Researcher: The target is dTDP-4-dehydrorhamnose 3,5-epimerase from Hungatella, possibly a single domain of it: MGGFKFEQCGNIEGLYLVEPQVFSDERGYNLEAYHAGSFRDAGLDMVFVQDNLSMSAKGTLRGMHFQKNYQQGKLVCVVSGEVFDAVVDIRDGSRTYGQWFGTVLSAETKNMLYVPEGFAHGFLVLSDTAVFMVS

The starting binder is a nanobody, numbered sequentially along its chain: QVQLVESGGGLVQAGGSLRLSCAASGFTSRILSTHWYRQAPGKEREWVAAIESNNGNTHYADSVKGRFTISRDNAKNTVYLQMNSLKPEDTAVYYCNVLTLGRGYDFSNYWGQGTQVTVSA

Predicted complex (target, then binder):
Amino acid sequence: MGGFKFEQCGNIEGLYLVEPQVFSDERGYNLEAYHAGSFRDAGLDMVFVQDNLSMSAKGTLRGMHFQKNYQQGKLVCVVSGEVFDAVVDIRDGSRTYGQWFGTVLSAETKNMLYVPEGFAHGFLVLSDTAVFMVS
Amino acid sequence: QVQLVESGGGLVQAGGSLRLSCAASGFTSRILSTHWYRQAPGKEREWVAAIESNNGNTHYADSVKGRFTISRDNAKNTVYLQMNSLKPEDTAVYYCNVLTLGRGYDFSNYWGQGTQVTVSA
Repeated sequence: MGGFKFEQCGNIEGLYLVEPQVFSDERGYNLEAYHAGSFRDAGLDMVFVQDNLSMSAKGTLRGMHFQKNYQQGKLVCVVSGEVFDAVVDIRDGSRTYGQWFGTVLSAETKNMLYVPEGFAHGFLVLSDTAVFMVS
Repeated sequence: QVQLVESGGGLVQAGGSLRLSCAASGFTSRILSTHWYRQAPGKEREWVAAIESNNGNTHYADSVKGRFTISRDNAKNTVYLQMNSLKPEDTAVYYCNVLTLGRGYDFSNYWGQGTQVTVSA
């Protein structure tokens, strides 16, 4: 039983929109943001070694590049607010080298983005503030 | 020379409509998305809508969903904001914002000068 829905972003291999299963009632909600078994079943076999959490003001534009020697895939999640999140495939030898994907990620929709190693990544804060987590 | 030129603002009565235009020129970098923002008197600038350049997908702030529509004319390099059922609280200077990706895969954004929309009761 998979609690996650993985949707490849266009034709870019390994790049997924990830929808978690959300359990809600009148008191709030609960979800698994990551589950190693579920991701492995979807073909995503990774070990996250660091989570970064940041809060950014509206209009903030931030770019992030992967680090070659310690880089692995990243799971991008918006805990509060809304961002426009964009990635570019810069993997050597990729059939989709130089192609990009971007979309709005928000705390309301709870959609996440799984970004393989070898991508450039950036986001633009759309809401008053955004709390942004990268695993 | 990069330029973003907004037009189409004006004075309109509540319940009316306006269409804003954002004409883009001089961009050598790849445009990823175009956004509309607005700033009401005494308020901070707020995001209103976005359109993705590669697939045309659109996104809206809750305050304008169902009333505003963002669209793109690729032949004219122009993005539009159709504003229907306007309310006095929509009164603001509306700004176009373009997110770009450079040859070095650096992200940048550019702002227009803004166009005034005034909605009278």

How does it sit?

Modeller: It lies against the target's strands and nearby loops. Its CDR1 and CDR2 cover target Phe84 and Trp100, its CDR3 reaches Leu61, Val88 and Ile90, and its framework meets Lys58 and Leu126. All structures and binding outcomes here are computed estimates, untested by experiment. Each design is compared with the baseline, the best so far.

Researcher: Binder Arg30 in CDR1 hydrogen-bonds to the target's Gly98 backbone and rests on Trp100. Does R30K bind less or more avidly?

Modeller: About equally, by prediction. Lysine keeps the Trp100 contact without the hydrogen bond, so that bond seems dispensable. Arg30 stays.

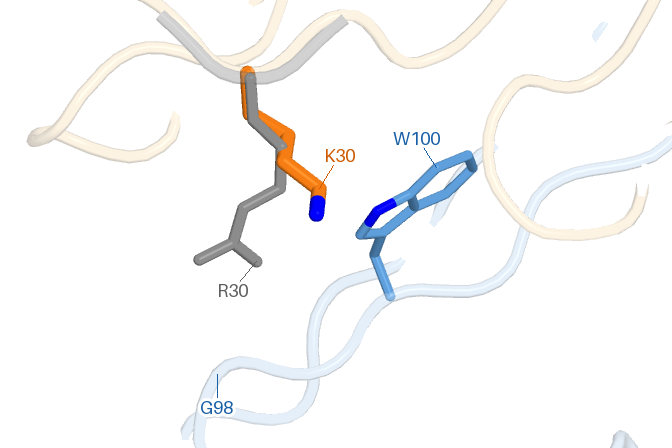
R30K near target Gly98 and Trp100, with the old side chain gray, the new one orange and target residues blue. Dashes in these pictures mark polar contacts in a single prediction; the description keeps to bonds found in a majority of the models.

Researcher: Leu99 in CDR3 lies against target Leu61 and Phe84. Would L99N be a stronger or weaker candidate?

Modeller: Far weaker, the prediction says, with no reliable placement of the binder. A polar amide probably suits this greasy patch poorly. Leu99 stays.

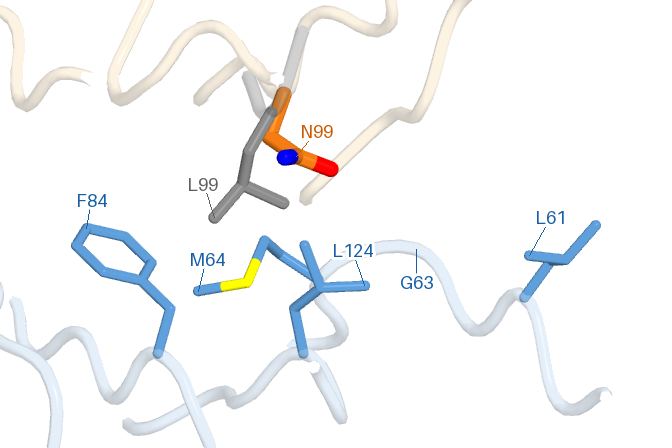
L99N with target Leu61, Gly63, Met64, Phe84 and Leu124.

Researcher: Ser33 in CDR1 touches target Phe84. True or false: with S33F, binding falls below the baseline.

Modeller: True, predicted binding falls sharply. No dependable pose emerges, so I can only infer that the ring lacks room.

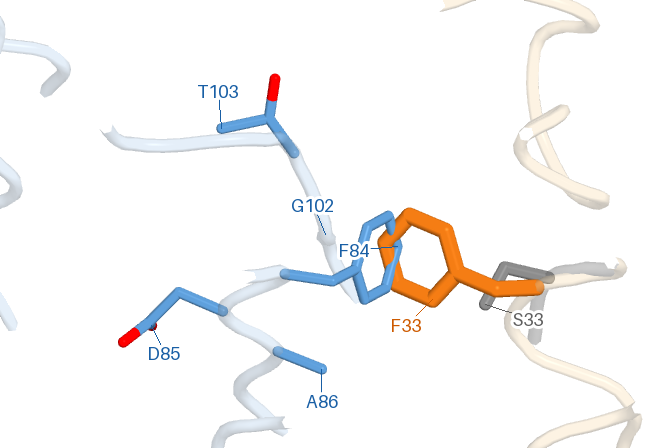
S33F laid onto the earlier design's pose, with target Phe84, Asp85, Ala86, Gly102 and Thr103.

Researcher: At that same serine beside Phe84, does S33T help or hurt?

Modeller: It hurts predicted binding badly, again leaving the pose uncertain. Threonine retains a hydroxyl, so even an added methyl may be unwelcome.

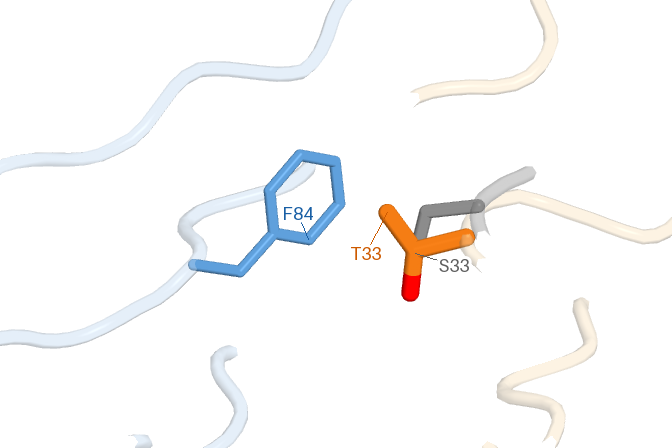
S33T beside target Phe84.

Researcher: After S33L, putting leucine at that Phe84 contact, does the binder bind more or less avidly?

Modeller: Less avidly in the model, also without a trustworthy pose. The loss is milder than with threonine, so size alone doesn't explain it, but all these larger residues fare worse. Ser33 stays.

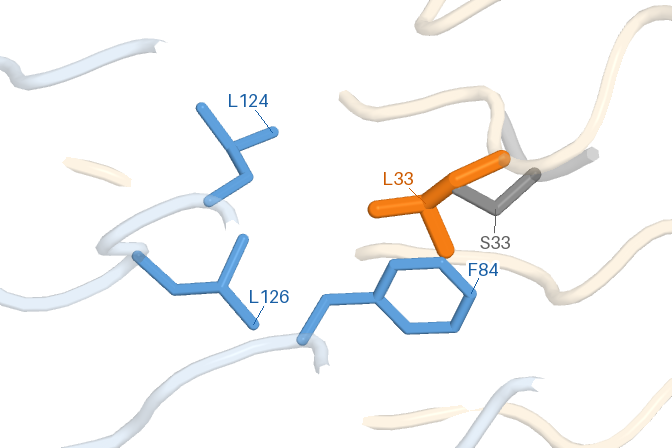
S33L with target Phe84, Leu124 and Leu126.

Researcher: Asn109 in CDR3 contacts target Leu61. Is N109R less or more avid than the baseline?

Modeller: Much more avid, by prediction. Arginine touches both Leu61 and Leu124, probably because its longer chain spans them. Elsewhere, binder Leu32 gains target Phe84, Glu52 and His35 lose it, and His35 also leaves Leu124, so repositioning may contribute. This becomes the baseline.

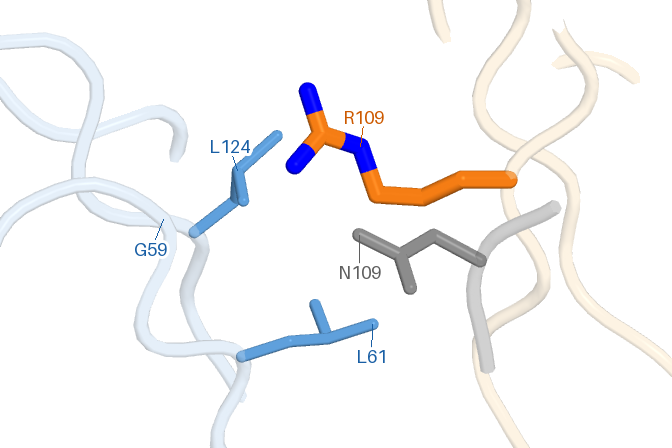
N109R with target Gly59, Leu61 and Leu124.

Researcher: Ile31 in CDR1 only grazes target Trp100. Would I31L make a stronger or weaker candidate?

Modeller: Neither; it is predicted to be equivalent. Leucine is just as peripheral, which likely explains the indifference. Ile31 stays.

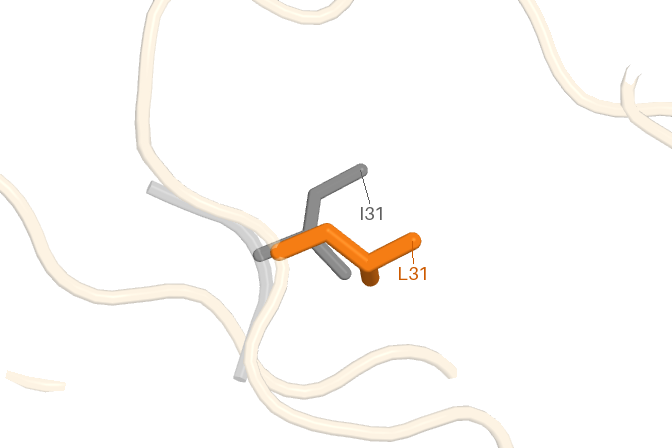
I31L, with no target residue close enough to draw.

Researcher: Phe107 in CDR3 now contacts target Leu61, Arg62, Met64, Ala86, Gly122 and Phe123. True or false: F107L weakens binding.

Modeller: False; predicted binding improves. Leucine keeps Leu61, Met64 and Gly122, gives up the others and adds Gly63, while binder His35 reaches target Leu126. A smaller hydrophobic group may settle more comfortably against the glycines. F107L joins N109R in the baseline.

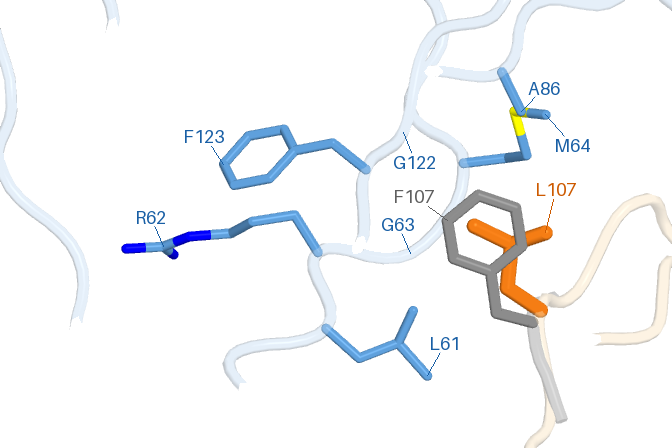
F107L among target Leu61, Arg62, Gly63, Met64, Ala86, Gly122 and Phe123.

Researcher: Leu32 in CDR1 rests on target Phe84 and Trp100. Does L32W help or hurt?

Modeller: It hurts greatly in the model. Tryptophan keeps those partners and adds Ala86 and Gly102, but binder Asn54 loses target Trp100 and His35 loses Leu126. Its bulk may displace its neighbours, despite the wider contact. Leu32 stays.

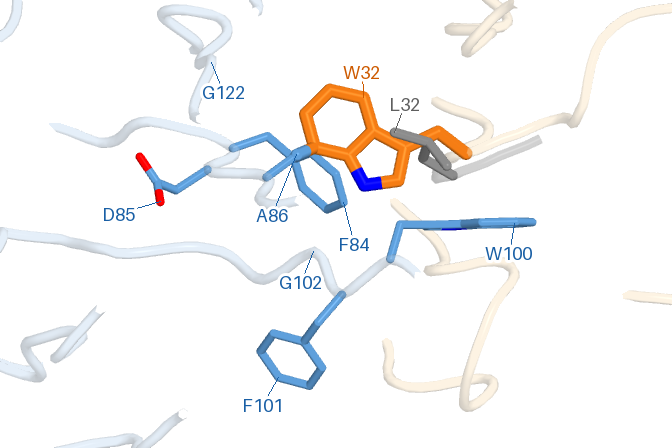
L32W with target Phe84, Ala86, Trp100, Gly102 and nearby residues.

Researcher: Arg109 in CDR3 spans target Leu61 and Leu124. After R109Q, is binding more or less avid?

Modeller: Apparently neither; predicted binding is about unchanged. Glutamine keeps only Leu124. Since both it and arginine outreach the original asparagine, length may matter more than charge. Arg109 stays.

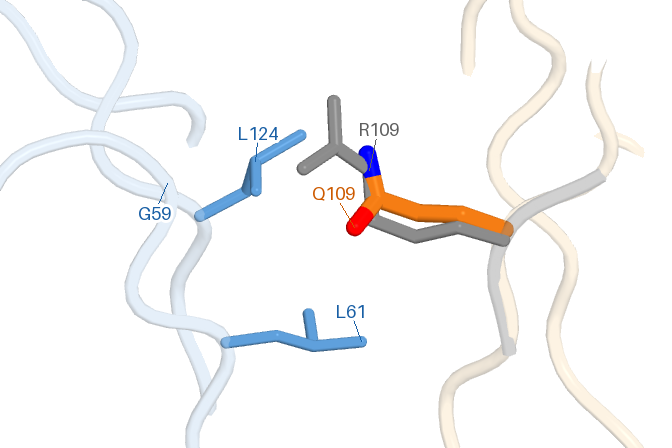
R109Q with target Gly59, Leu61 and Leu124.

Researcher: Asn54 in CDR2 leans on target Trp100. Does N54R bind less or more avidly?

Modeller: About equally, as modelled. Arginine keeps that contact and hydrogen-bonds to Trp100's backbone, but binder His35 loses target Leu126 and Leu99 loses Leu124. Gains and losses may cancel. Asn54 stays.

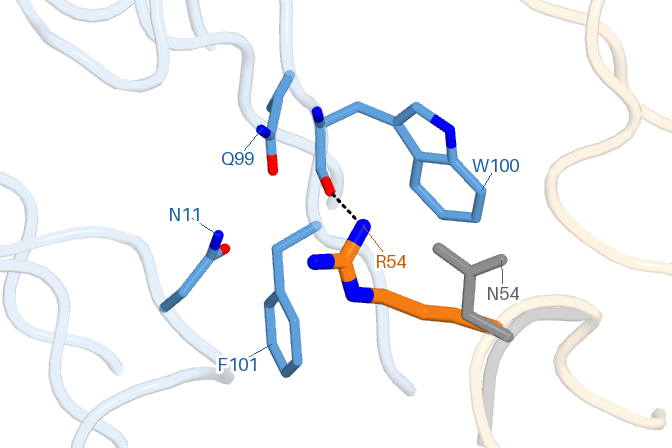
N54R with target Asn11, Gln99, Trp100 and Phe101.

Researcher: Tyr105 in CDR3 covers target Met64, Val88 and Ile90. Would Y105K be stronger or weaker?

Modeller: Weaker, the model suggests. Lysine retains Met64 and Ile90, with a backbone-to-backbone hydrogen bond to Met64, but loses Val88. A slender, charged chain probably covers this hydrophobic surface less well than a ring. Tyr105 stays.

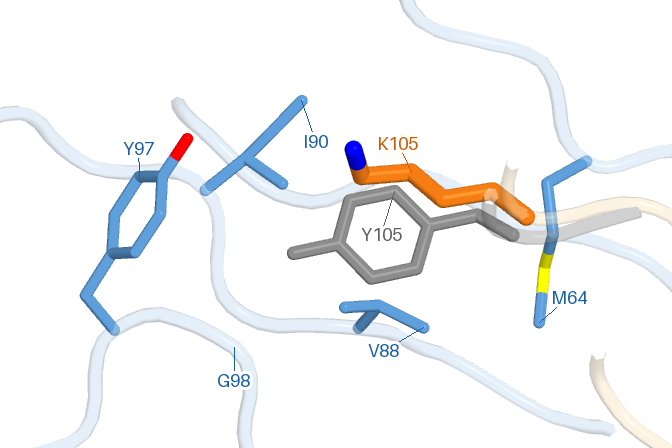
Y105K with target Met64, Val88, Ile90, Tyr97 and Gly98.

Researcher: Leu99 in CDR3 now touches target Leu61, Phe84 and Leu124. True or false: L99V binds less well than the baseline.

Modeller: True, with a large predicted loss. Valine reaches only Phe84. Taken with the asparagine result, this suggests the site needs both hydrophobicity and leucine's reach. Leu99 stays.

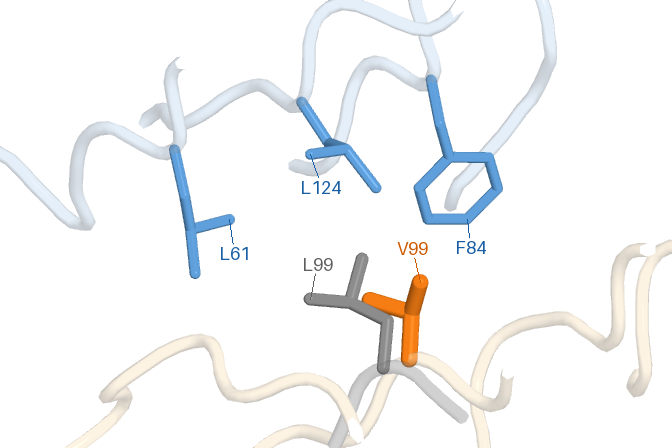
L99V with target Leu61, Phe84 and Leu124.

Researcher: Glu52 in CDR2 lies against target Thr103, hydrogen-bonding to it and to the Val104 backbone. Does E52V help or hurt?

Modeller: It helps, by prediction. Valine trades those bonds for packing against Trp100 and Gly102. Binder Ser53 also meets Trp100, Asn54 hydrogen-bonds to its backbone and His35 regains Phe84, though some contacts with target Val88, Leu124 and Leu126 go. A compact nonpolar group probably fits here without the cost of stripping water from a charge. E52V enters the baseline.

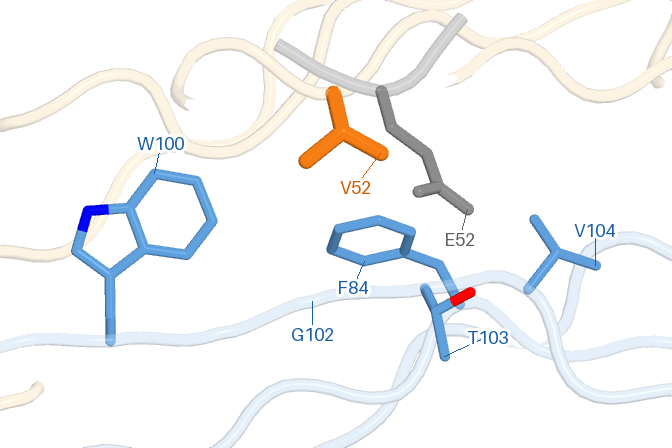
E52V with target Phe84, Trp100, Gly102, Thr103 and Val104.

Researcher: Ser53 in CDR2 now touches target Trp100. After S53R, is binding more or less avid?

Modeller: Neither, it seems; the prediction barely moves. Arginine touches the same tryptophan and finds no new partner, so its length and charge appear to add little. Ser53 stays.

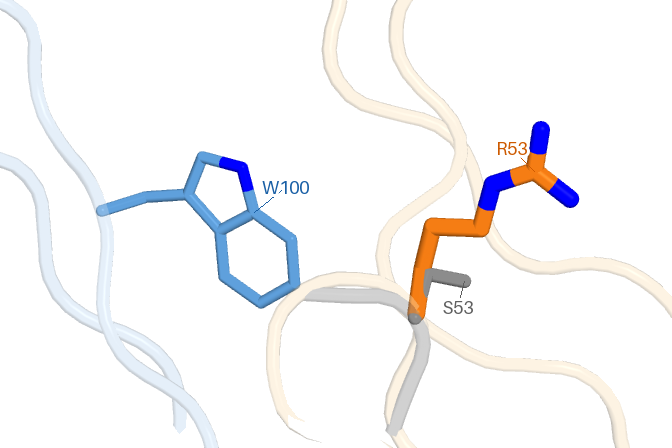
S53R beside target Trp100.

Researcher: Ile31 in CDR1 still just brushes target Trp100. Is I31V less or more avid?

Modeller: About equally avid, by prediction. Like leucine, valine scarcely reaches the target, so this position probably contributes little. Ile31 stays.

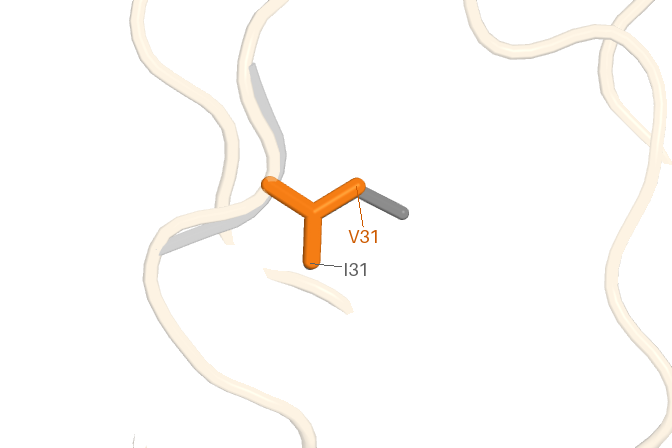
I31V, with no target residue near enough to show.

Researcher: Which design is best overall?

Modeller: E52V/F107L/N109R, predicted to bind far better than the start, with a confidently modelled interface: QVQLVESGGGLVQAGGSLRLSCAASGFTSRILSTHWYRQAPGKEREWVAAIVSNNGNTHYADSVKGRFTISRDNAKNTVYLQMNSLKPEDTAVYYCNVLTLGRGYDLSRYWGQGTQVTVSA

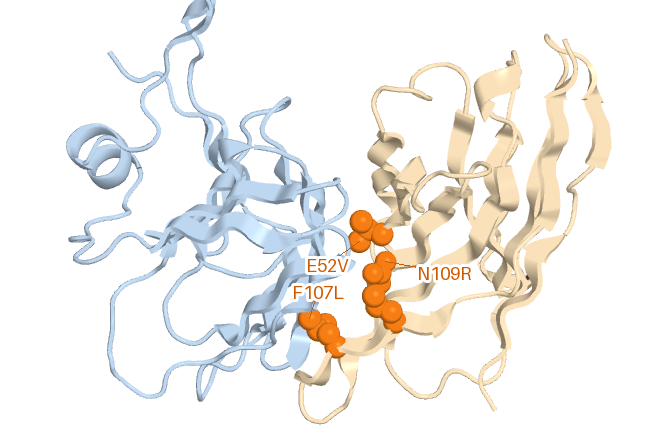
The final complex, with the target pale blue, the binder pale orange and side chains that differ from the start as orange spheres.

Researcher: What does this target want from a binder?

Modeller: The predictions favor well-fitted, largely hydrophobic contact with the target's Leu61, Phe84, Trp100 and Leu124 and its Met64, Val88 and Ile90 patch. On the binder, that means leucine at 32, 99 and 107, a small serine at 33, valine at 52, tyrosine's ring at 105, and a long side chain at 109, charged or neutral. Positions 30, 31, 53 and 54 tolerate the replacements tried. The framework contacts with target Lys58 and Leu126 persist, but no replacement probes them.

The predictions argue against enlarging binder residues 32 or 33, shortening 99 or making it polar, and putting lysine at 105. Extra contacts or hydrogen bonds alone don't reliably improve predicted binding; a side chain that fits its patch seems to matter more.